# A nanobody against the PH domain of PLEKHB2

The starting design is a nanobody modelled against a helix and neighbouring strand of the PH domain of human pleckstrin homology domain-containing family B member 2.

Target: AFVKSGWLLRQSTILKRWKKNWFDLWSDGHLIYYDDQTRQNIEDKVHMPMDCINIRTGQECRDTQPPDGKSKDCMLQIVCRDGKTISLCAESTDDCLAWKFTLQDSRT

Starting nanobody: QVQLVESGGALVQPGGSLRLSCAASGFTDSIYMYSWYRQAPGKEREWVAAINSRSSRTSYEDSVKGRFTISRDDARNTVYLQMNSLKPEDTAVYYCARLIIGVGYNETYWGQGTQVTVSS

Predicted starting complex, target first:
């Protein structure tokens, strides 16, 4: 079952551009994201219990700046075991906190 | 009808303590998260603390860590903010918020606010 779904801005790795992606967090800990809410094209996925070693939010975020018009309070990063960091920006501070809590819970 | 009602705001001297309460009523959903926010005159509303309804995990804004404690009483549908070692900088209207996490959406409900004033 889904735990949380919604839009997040994700920073591309090479050009550091912010792209809107649809994210699904499943109760088994899979985080899957797509080009849009139709879920027709998978962009990538993360298995939170196995892949995630840390979650940073707000002022803890590193090597990134919020997109134009967004507060750093909307920022979160998923730090993965393979060295990858997924930089994200939520729609609001509340949404960022909701993502933080559900992602943290999914690691167990 | 859904409602969040904050209470407990008062005038208190620096170094004092105060406990805020937020009573929720009329909600038929599962609770995902409660938050406290505050807004000082002339400033934007800022997040203070949050508590996860599933795992009792808490999170705090840096300036209140070690001084404020968020907690909840699920039987009474109430969330609390215990504020210790209060400073004049903590003066603000404090708002309770309830975030409902849904598939493809979030909904946030706000209370009316309660005034906290820290001054000599």
């Amino acid at each position: 079952a889904f735990v949380k779904s919604g839009w997040l801005l994700r920073q591309s790795t090479i050009l550091k551009r912010w792209k809107k992606n649809w994210f699904d967090l499943w109760s088994d800990g899979h985080l899957i994201y797509y080009d849009d809410q139709t879920r027709q094209n998978i962009e990538d996925k993360v298995h939170m219990p196995m892949d995630c070693i840390n979650i940073r939010t707000g002022q803890e975020c590193r090597d990134t700046q919020p997109p134009d018009g967004k507060s750093k309070d909307c920022m979160l990063q998923i730090v993965c075991r393979d060295g990858k960091t997924i930089s994200l920006c939520a729609e609001s501070t509340d949404d960022c906190l909701a993502w933080k809590f559900t992602l943290q819970d999914s690691r167990t | 009808q859904v409602q969040l009602v904050e209470s407990g705001g008062a005038l208190v001297q620096p170094g004092g303590s105060l406990r805020l309460s937020c009573a929720a009523s009329g909600f038929t959903d599962s609770i995902y998260m409660y938050s406290w926010y505050r807004q000082a005159p002339g400033k934007e509303r800022e997040w203070v603390a949050a508590i996860n309804s599933r795992s009792s995990r808490t999170s705090y804004e840096d300036s209140v860590k070690g001084r404020f404690t968020i907690s909840r009483d699920d039987a009474r549908n109430t969330v609390y903010l215990q504020m210790n070692s209060l400073k004049p900088e903590d003066t603000a209207v404090y708002y309770c918020a309830r975030l409902i996490i849904g598939v493809g959406y979030n909904e946030t409900y706000w209370g009316q606010g309660t005034q906290v004033t820290v001054s000599s």

Numbering runs sequentially along each chain, without an antibody scheme. All structures and outcomes are computed, and none has been confirmed by experiment.

The binder's Met33, Trp47 and second binding loop (CDR2) cover a hydrophobic patch formed by target Leu97 and Phe101 on the helix. CDR3 reaches from that helix to the strand carrying target Lys4 and Ser5. Each trial alters the best design so far, called the parent.

## CDR2 and the target helix

Trial 1 changes Ser55, which hydrogen bonds to target Asp105, to Thr. Predicted binding is about the same, and the parent stays. Threonine only grazes Asp105, suggesting that this hydrogen bond contributes little.

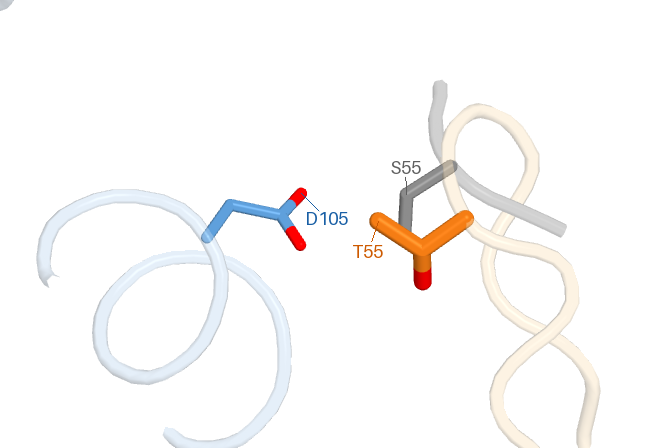
Ser55 to Thr beside target Asp105, with the old side chain gray, the new one orange and the target blue. In every panel, a dashed line is a polar contact in that particular model; the description keeps to bonds found in a majority of the models.

Trial 2 substitutes Thr58 to Arg, where threonine makes slight contact with target Phe101. Computed binding holds level, so Thr58 remains. The arginine finds no lasting partner, which probably explains why its charge adds nothing.

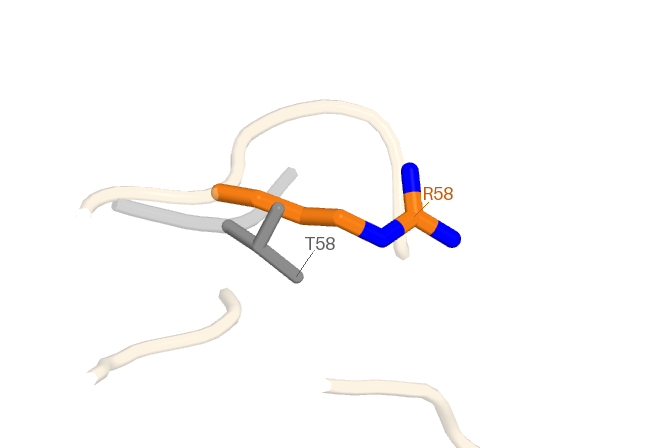
Thr58 to Arg, with no target residue close enough to draw.

Trial 3 combines Ala50 to Tyr with Arg54 to Asn. The alanine rests against target Phe101, and the arginine brushes target Asp105. Predicted binding hardly changes, and neither is kept. In a shifted pose, Tyr50 contacts both target residues and hydrogen bonds to Asp105, while Asn54 has no steady contact. Binder Met33 loses the hydrophobic patch and binder Tyr37 its hydrogen bond to target Asp94, so gains and losses may cancel.

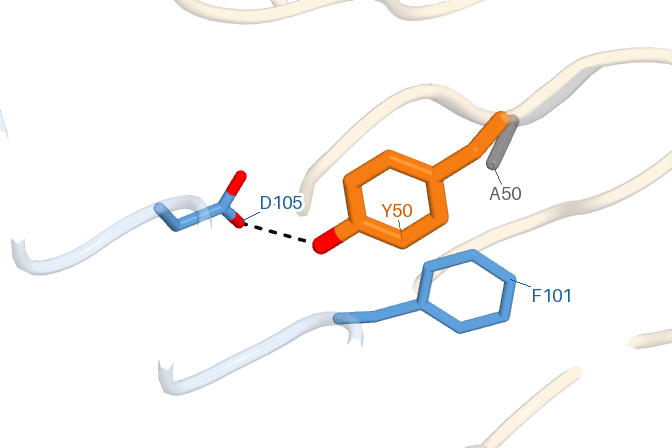
Ala50 to Tyr near target Phe101 and Asp105, with the old binder laid onto the new pose.

## CDR1 and CDR3 near the start of the helix

Trial 4 pairs Ser35 to Met with Asn106 to Arg. The serine has no stable target contact, whereas the asparagine hydrogen bonds to target Lys4 and Asp95. Computed binding goes down, and the parent stands. The variant cannot be placed reliably, leaving its contacts unknown. Arginine may suit the positive Lys4 poorly, but either substitution could be responsible.

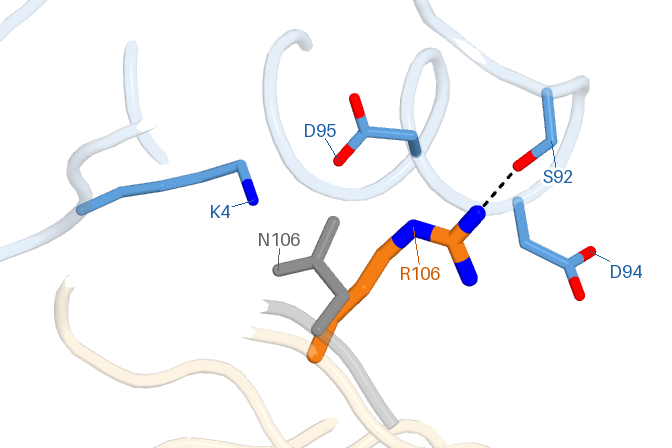
Asn106 to Arg, with target Lys4, Ser92, Asp94 and Asp95.

Trial 5 changes the same unengaged serine alone, Ser35 to Leu. Predicted binding is much stronger, and this becomes the parent. Leu35 lightly touches target Asp94 and Leu97, and binder Met33 now lies against Asp94. These contacts are modest for so large an effect; leucine may fill space beside the helix and support its neighbours.

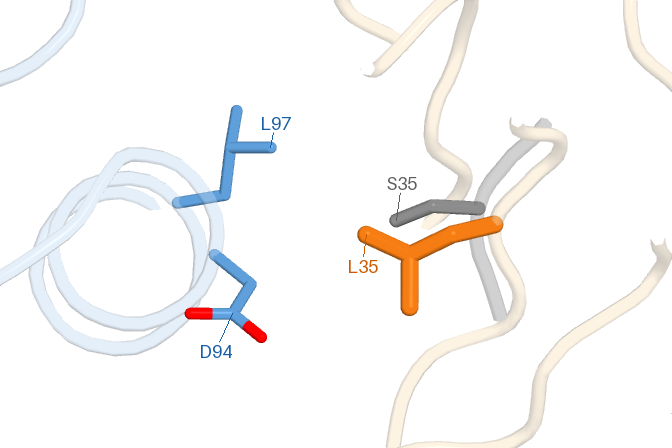
Ser35 to Leu beside target Asp94 and Leu97.

## The loops along the strand and helix

Trial 6 makes two substitutions, Gly102 to Asp and Gly104 to Thr. Gly102 skims target Lys4 and Ser5, and Gly104 shares a backbone hydrogen bond with Ser5. Predicted binding is weaker, so both are dropped. Asp102 only brushes target Val3 and Lys4, and Thr104 grazes Ser5 without the bond. Replacing two flexible glycines may disturb how the loop meets the strand.

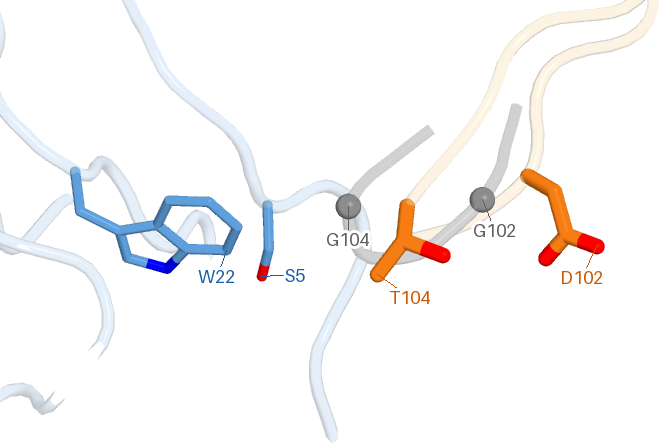
Gly102 to Asp and Gly104 to Thr, with target Ser5 and Trp22.

Trial 7 joins Ser55 to Gly with Gly102 to His. In this parent, Ser55 makes only glancing contact with target Asp105, as Gly102 does with target Lys4 and Ser5. Computed binding goes up, and both are carried forward. Neither new residue holds a target contact, but binder Leu35 settles against target Asp94, and binder Arg57 packs against Asp105 and hydrogen bonds to the backbone of target Gln104. Binder Asn52 loses its bond to Asp105. The benefit is probably indirect, through loop shape, and cannot be assigned to either substitution.

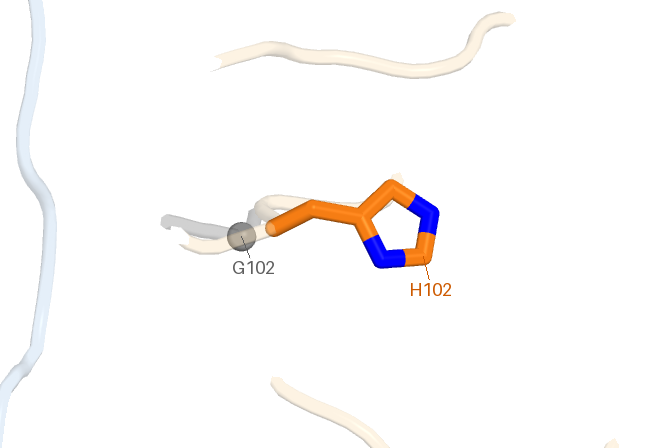
Gly102 to His, with no target residue near enough to show.

Trial 8 tests Asn52 to Leu and Ser59 to Leu. Both original residues touch target Phe101, and the serine hydrogen bonds to target Lys100. Computed binding goes down sharply, and the pair is discarded. Both leucines contact Phe101, but Leu59 lies against Lys100 with no hydroxyl to bond to it. Losing that polar partner may be costly, as may the accompanying loss of the contacts just gained by binder Leu35 and Arg57.

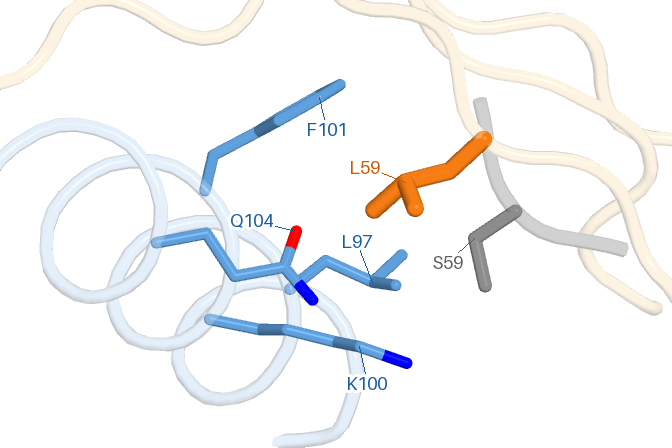
Ser59 to Leu among target Leu97, Lys100, Phe101 and Gln104.

Trial 9 introduces Leu99 to Ile and Gly104 to Tyr. The leucine sits against target Asp94, and the glycine bonds to the backbone of target Ser5. Predicted binding is stronger, making this the parent. Ile99 keeps the Asp94 contact, while Tyr104 packs against target Ser5 and Trp22 and hydrogen bonds to target Arg39. Elsewhere, binder Asp62 gains a bond to target Gln59. Tyrosine's broad ring and polar tip offer a plausible explanation, although the trial does not separate the substitutions.

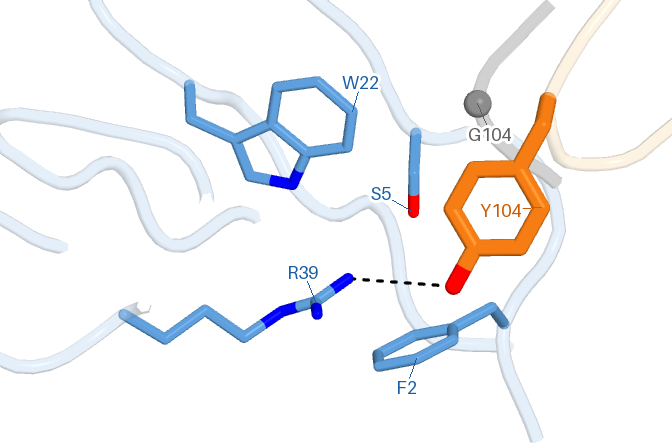
Gly104 to Tyr, with target Phe2, Ser5, Trp22 and Arg39.

Trial 10 combines Arg54 to Glu with Tyr104 to Met. The arginine just reaches target Thr108, and the tyrosine engages target Ser5, Trp22 and Arg39. Computed binding goes down, leaving the parent in place. Met104 retains only Trp22, and Glu54 puts negative charge near target Asp105. Lost contacts and repulsion could both contribute.

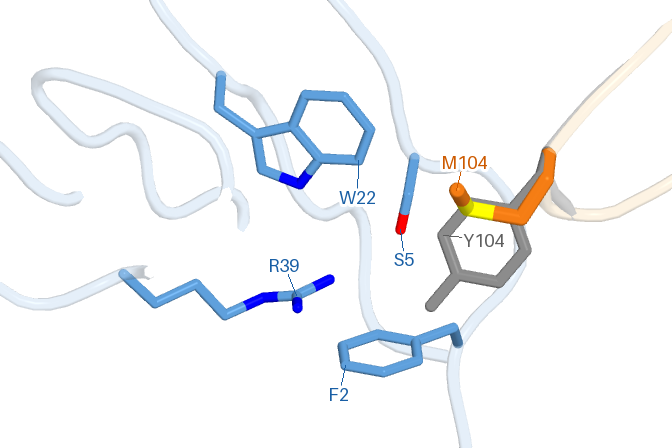
Tyr104 to Met, with target Phe2, Ser5, Trp22 and Arg39.

Trial 11 changes Asn52 to Phe and Ile101 to Met. The asparagine contacts target Phe101, and the isoleucine target Ala98 and Thr102. Predicted binding is essentially unchanged, and neither is adopted. Phe52 adds contact with target Asp105, while Met101 loses Thr102 and binder Asn106 loses its bond to target Lys4. These effects may offset one another.

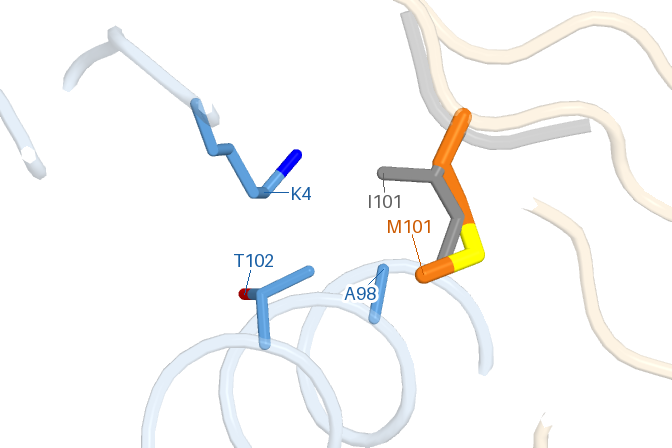
Ile101 to Met near target Lys4, Ala98 and Thr102.

Trial 12 pairs Ile51 to Leu, at the fringe of target Phe101, with Tyr104 to Glu, replacing the ring that meets target Ser5, Trp22 and Arg39. Predicted binding is weaker, and the parent stays. Leu51 remains peripheral, while Glu104 keeps only Trp22 and forms no salt bridge to Arg39. Loss of the tyrosine contacts is the likelier cause: a nearby opposite charge does not guarantee pairing.

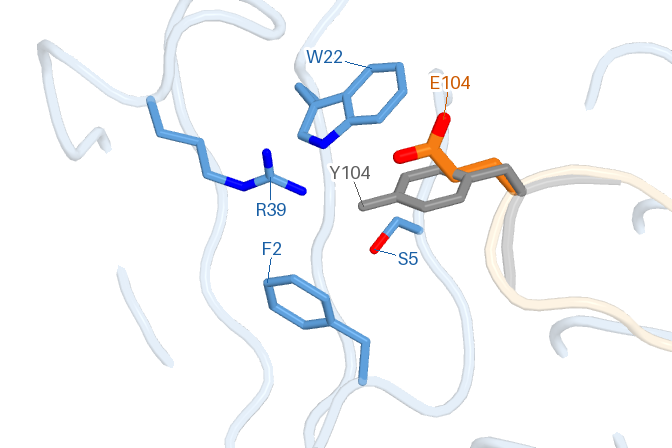
Tyr104 to Glu, with target Phe2, Ser5, Trp22 and Arg39.

## CDR3 and the target's amino terminus

Trial 13 tests Arg57 to Ile with Val103 to Tyr. The arginine lies along target Phe101 and Gln104; the valine touches target Phe2 and shares a backbone hydrogen bond with target Ser5. Predicted binding is much weaker, and neither is retained. Both replacements preserve those contacts, but binder Tyr104 loses its bond to target Arg39. Adjacent tyrosines may crowd the loop, though the contacts hardly explain so large a drop.

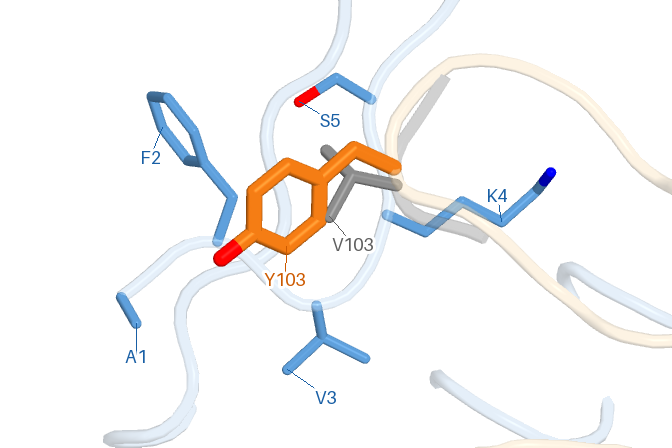
Val103 to Tyr beside target residues Ala1 through Ser5.

Trial 14 combines Val103 to Tyr with Tyr104 to Asp, at positions that together contact target Phe2, Ser5, Trp22 and Arg39. Computed binding goes down steeply, so the parent remains. Tyr103 keeps the valine's contacts, but Asp104 merely grazes Ser5. Aspartate is probably too short to cover the surface that tyrosine spans.

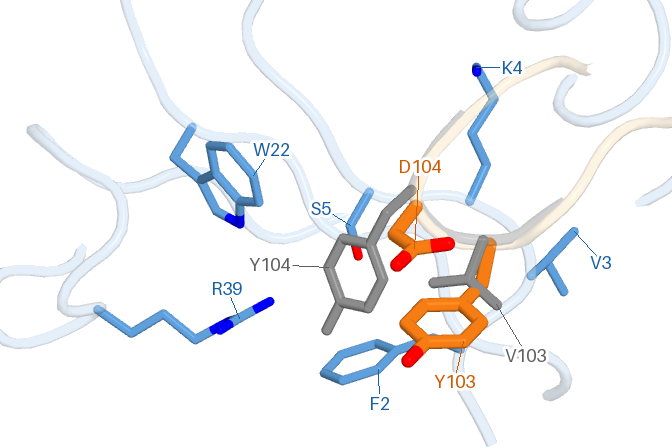
Val103 to Tyr and Tyr104 to Asp, with target Phe2 through Ser5, Trp22 and Arg39.

Trial 15 alters the same two contact residues, Val103 to Tyr and Tyr104 to Ala. Predicted binding is again far weaker, and both are set aside. Tyr103 now hydrogen bonds to target Arg39, but Ala104 scarcely reaches target Ser5 and leaves target Trp22 untouched. A bond to Arg39 is apparently insufficient. All three Tyr103 variants fare poorly, which casts suspicion on that residue without isolating it.

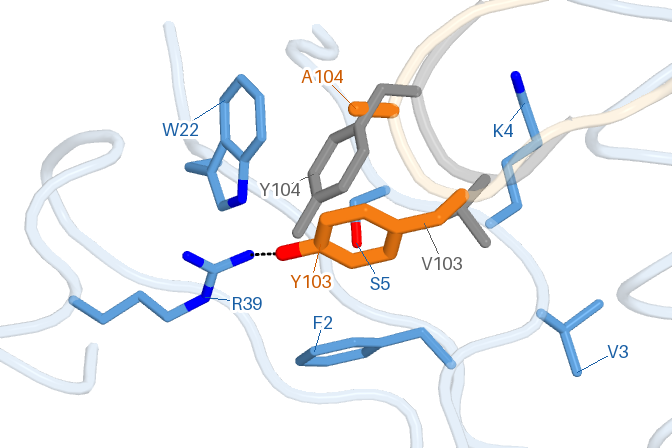
Val103 to Tyr and Tyr104 to Ala, with target Phe2 through Ser5, Trp22 and Arg39.

## The helix face around target Phe101

Trial 16 substitutes Ile101 to Leu, where isoleucine packs against target Ala98 and Thr102. Computed binding goes down, and isoleucine stays. Leu101 keeps Ala98 but loses Thr102, suggesting that side chain branching matters. Methionine loses the same contact in trial 11 with no net cost, so either Phe52 compensates there or this contact is only part of the explanation.

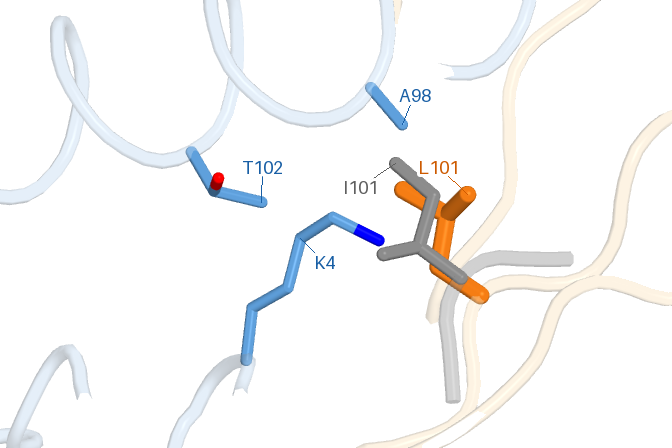
Ile101 to Leu near target Lys4, Ala98 and Thr102.

Trial 17 makes Ala50 to Arg and Asn52 to Ile. Both original residues contact target Phe101, and the alanine also meets target Leu97. Predicted binding is much weaker, and the pair is dropped. Ile52 keeps Phe101, but Arg50 retains only Leu97 and approaches the positive target Lys100, while binder Trp47 loses its helix packing. Repulsion and disrupted packing are likelier causes than size alone, since trial 3 tolerates tyrosine at position 50.

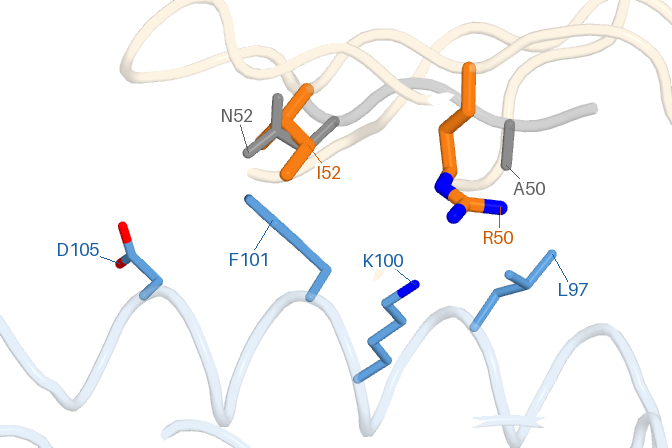
Ala50 to Arg and Asn52 to Ile, with target Leu97, Lys100, Phe101 and Asp105.

Trial 18 changes Ile51 to Val and Arg57 to Lys. The isoleucine brushes target Phe101, and the arginine rests on target Phe101 and Gln104. Computed binding stays about level, and the parent is kept. Both replacements reproduce these contacts, plausibly because each preserves the original chemistry.

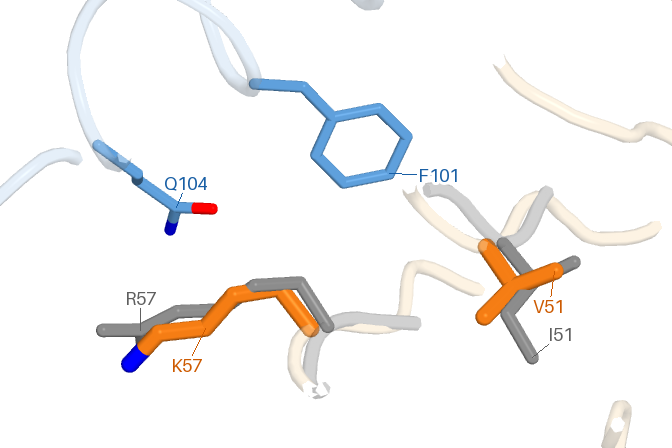
Arg57 to Lys and Ile51 to Val beside target Phe101 and Gln104.

## The whole interface

The best design comes from trial 9 and carries Ser35 to Leu, Ser55 to Gly, Leu99 to Ile, Gly102 to His and Gly104 to Tyr. Its interface is modelled with confidence, and its predicted binding is much stronger than the starting design's.

Final nanobody: QVQLVESGGALVQPGGSLRLSCAASGFTDSIYMYLWYRQAPGKEREWVAAINSRGSRTSYEDSVKGRFTISRDDARNTVYLQMNSLKPEDTAVYYCARIIIHVYYNETYWGQGTQVTVSS

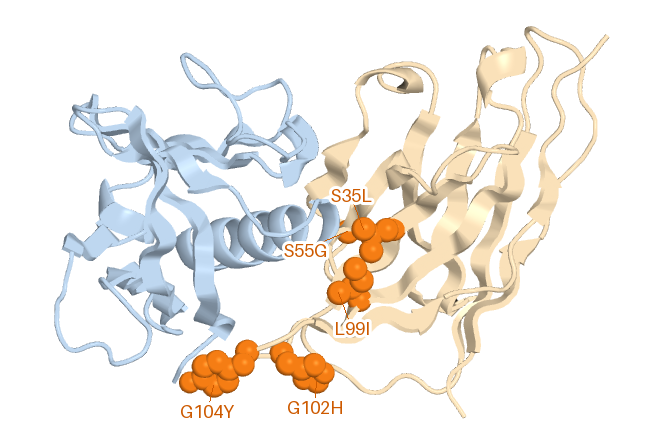
The final complex, with the target pale blue, the binder pale orange and side chains that differ from the start as orange spheres.

Along the target helix, the predictions favor a hydrophobic binder surface of Met33, Leu35, Trp47, Ala50, Ile99 and Ile101, with the clearest single gain coming from Leu35. Around it, they favor Ser59 bonding to target Lys100, Asp62 to target Gln59, and Asn106 to target Lys4 and Asp95. Either arginine or lysine serves at binder position 57. At the strand, they favor compact Val103, with its backbone bond to target Ser5, beside aromatic Tyr104, which reaches target Trp22 and Arg39.

The predictions disfavor leucine at binder position 101. Less certainly, because the substitutions come in pairs, they argue against a bulky ring at 103, removing the ring at 104, replacing the small polar side chains at 59 and 106, and placing like charges beside target Lys100 or Asp105.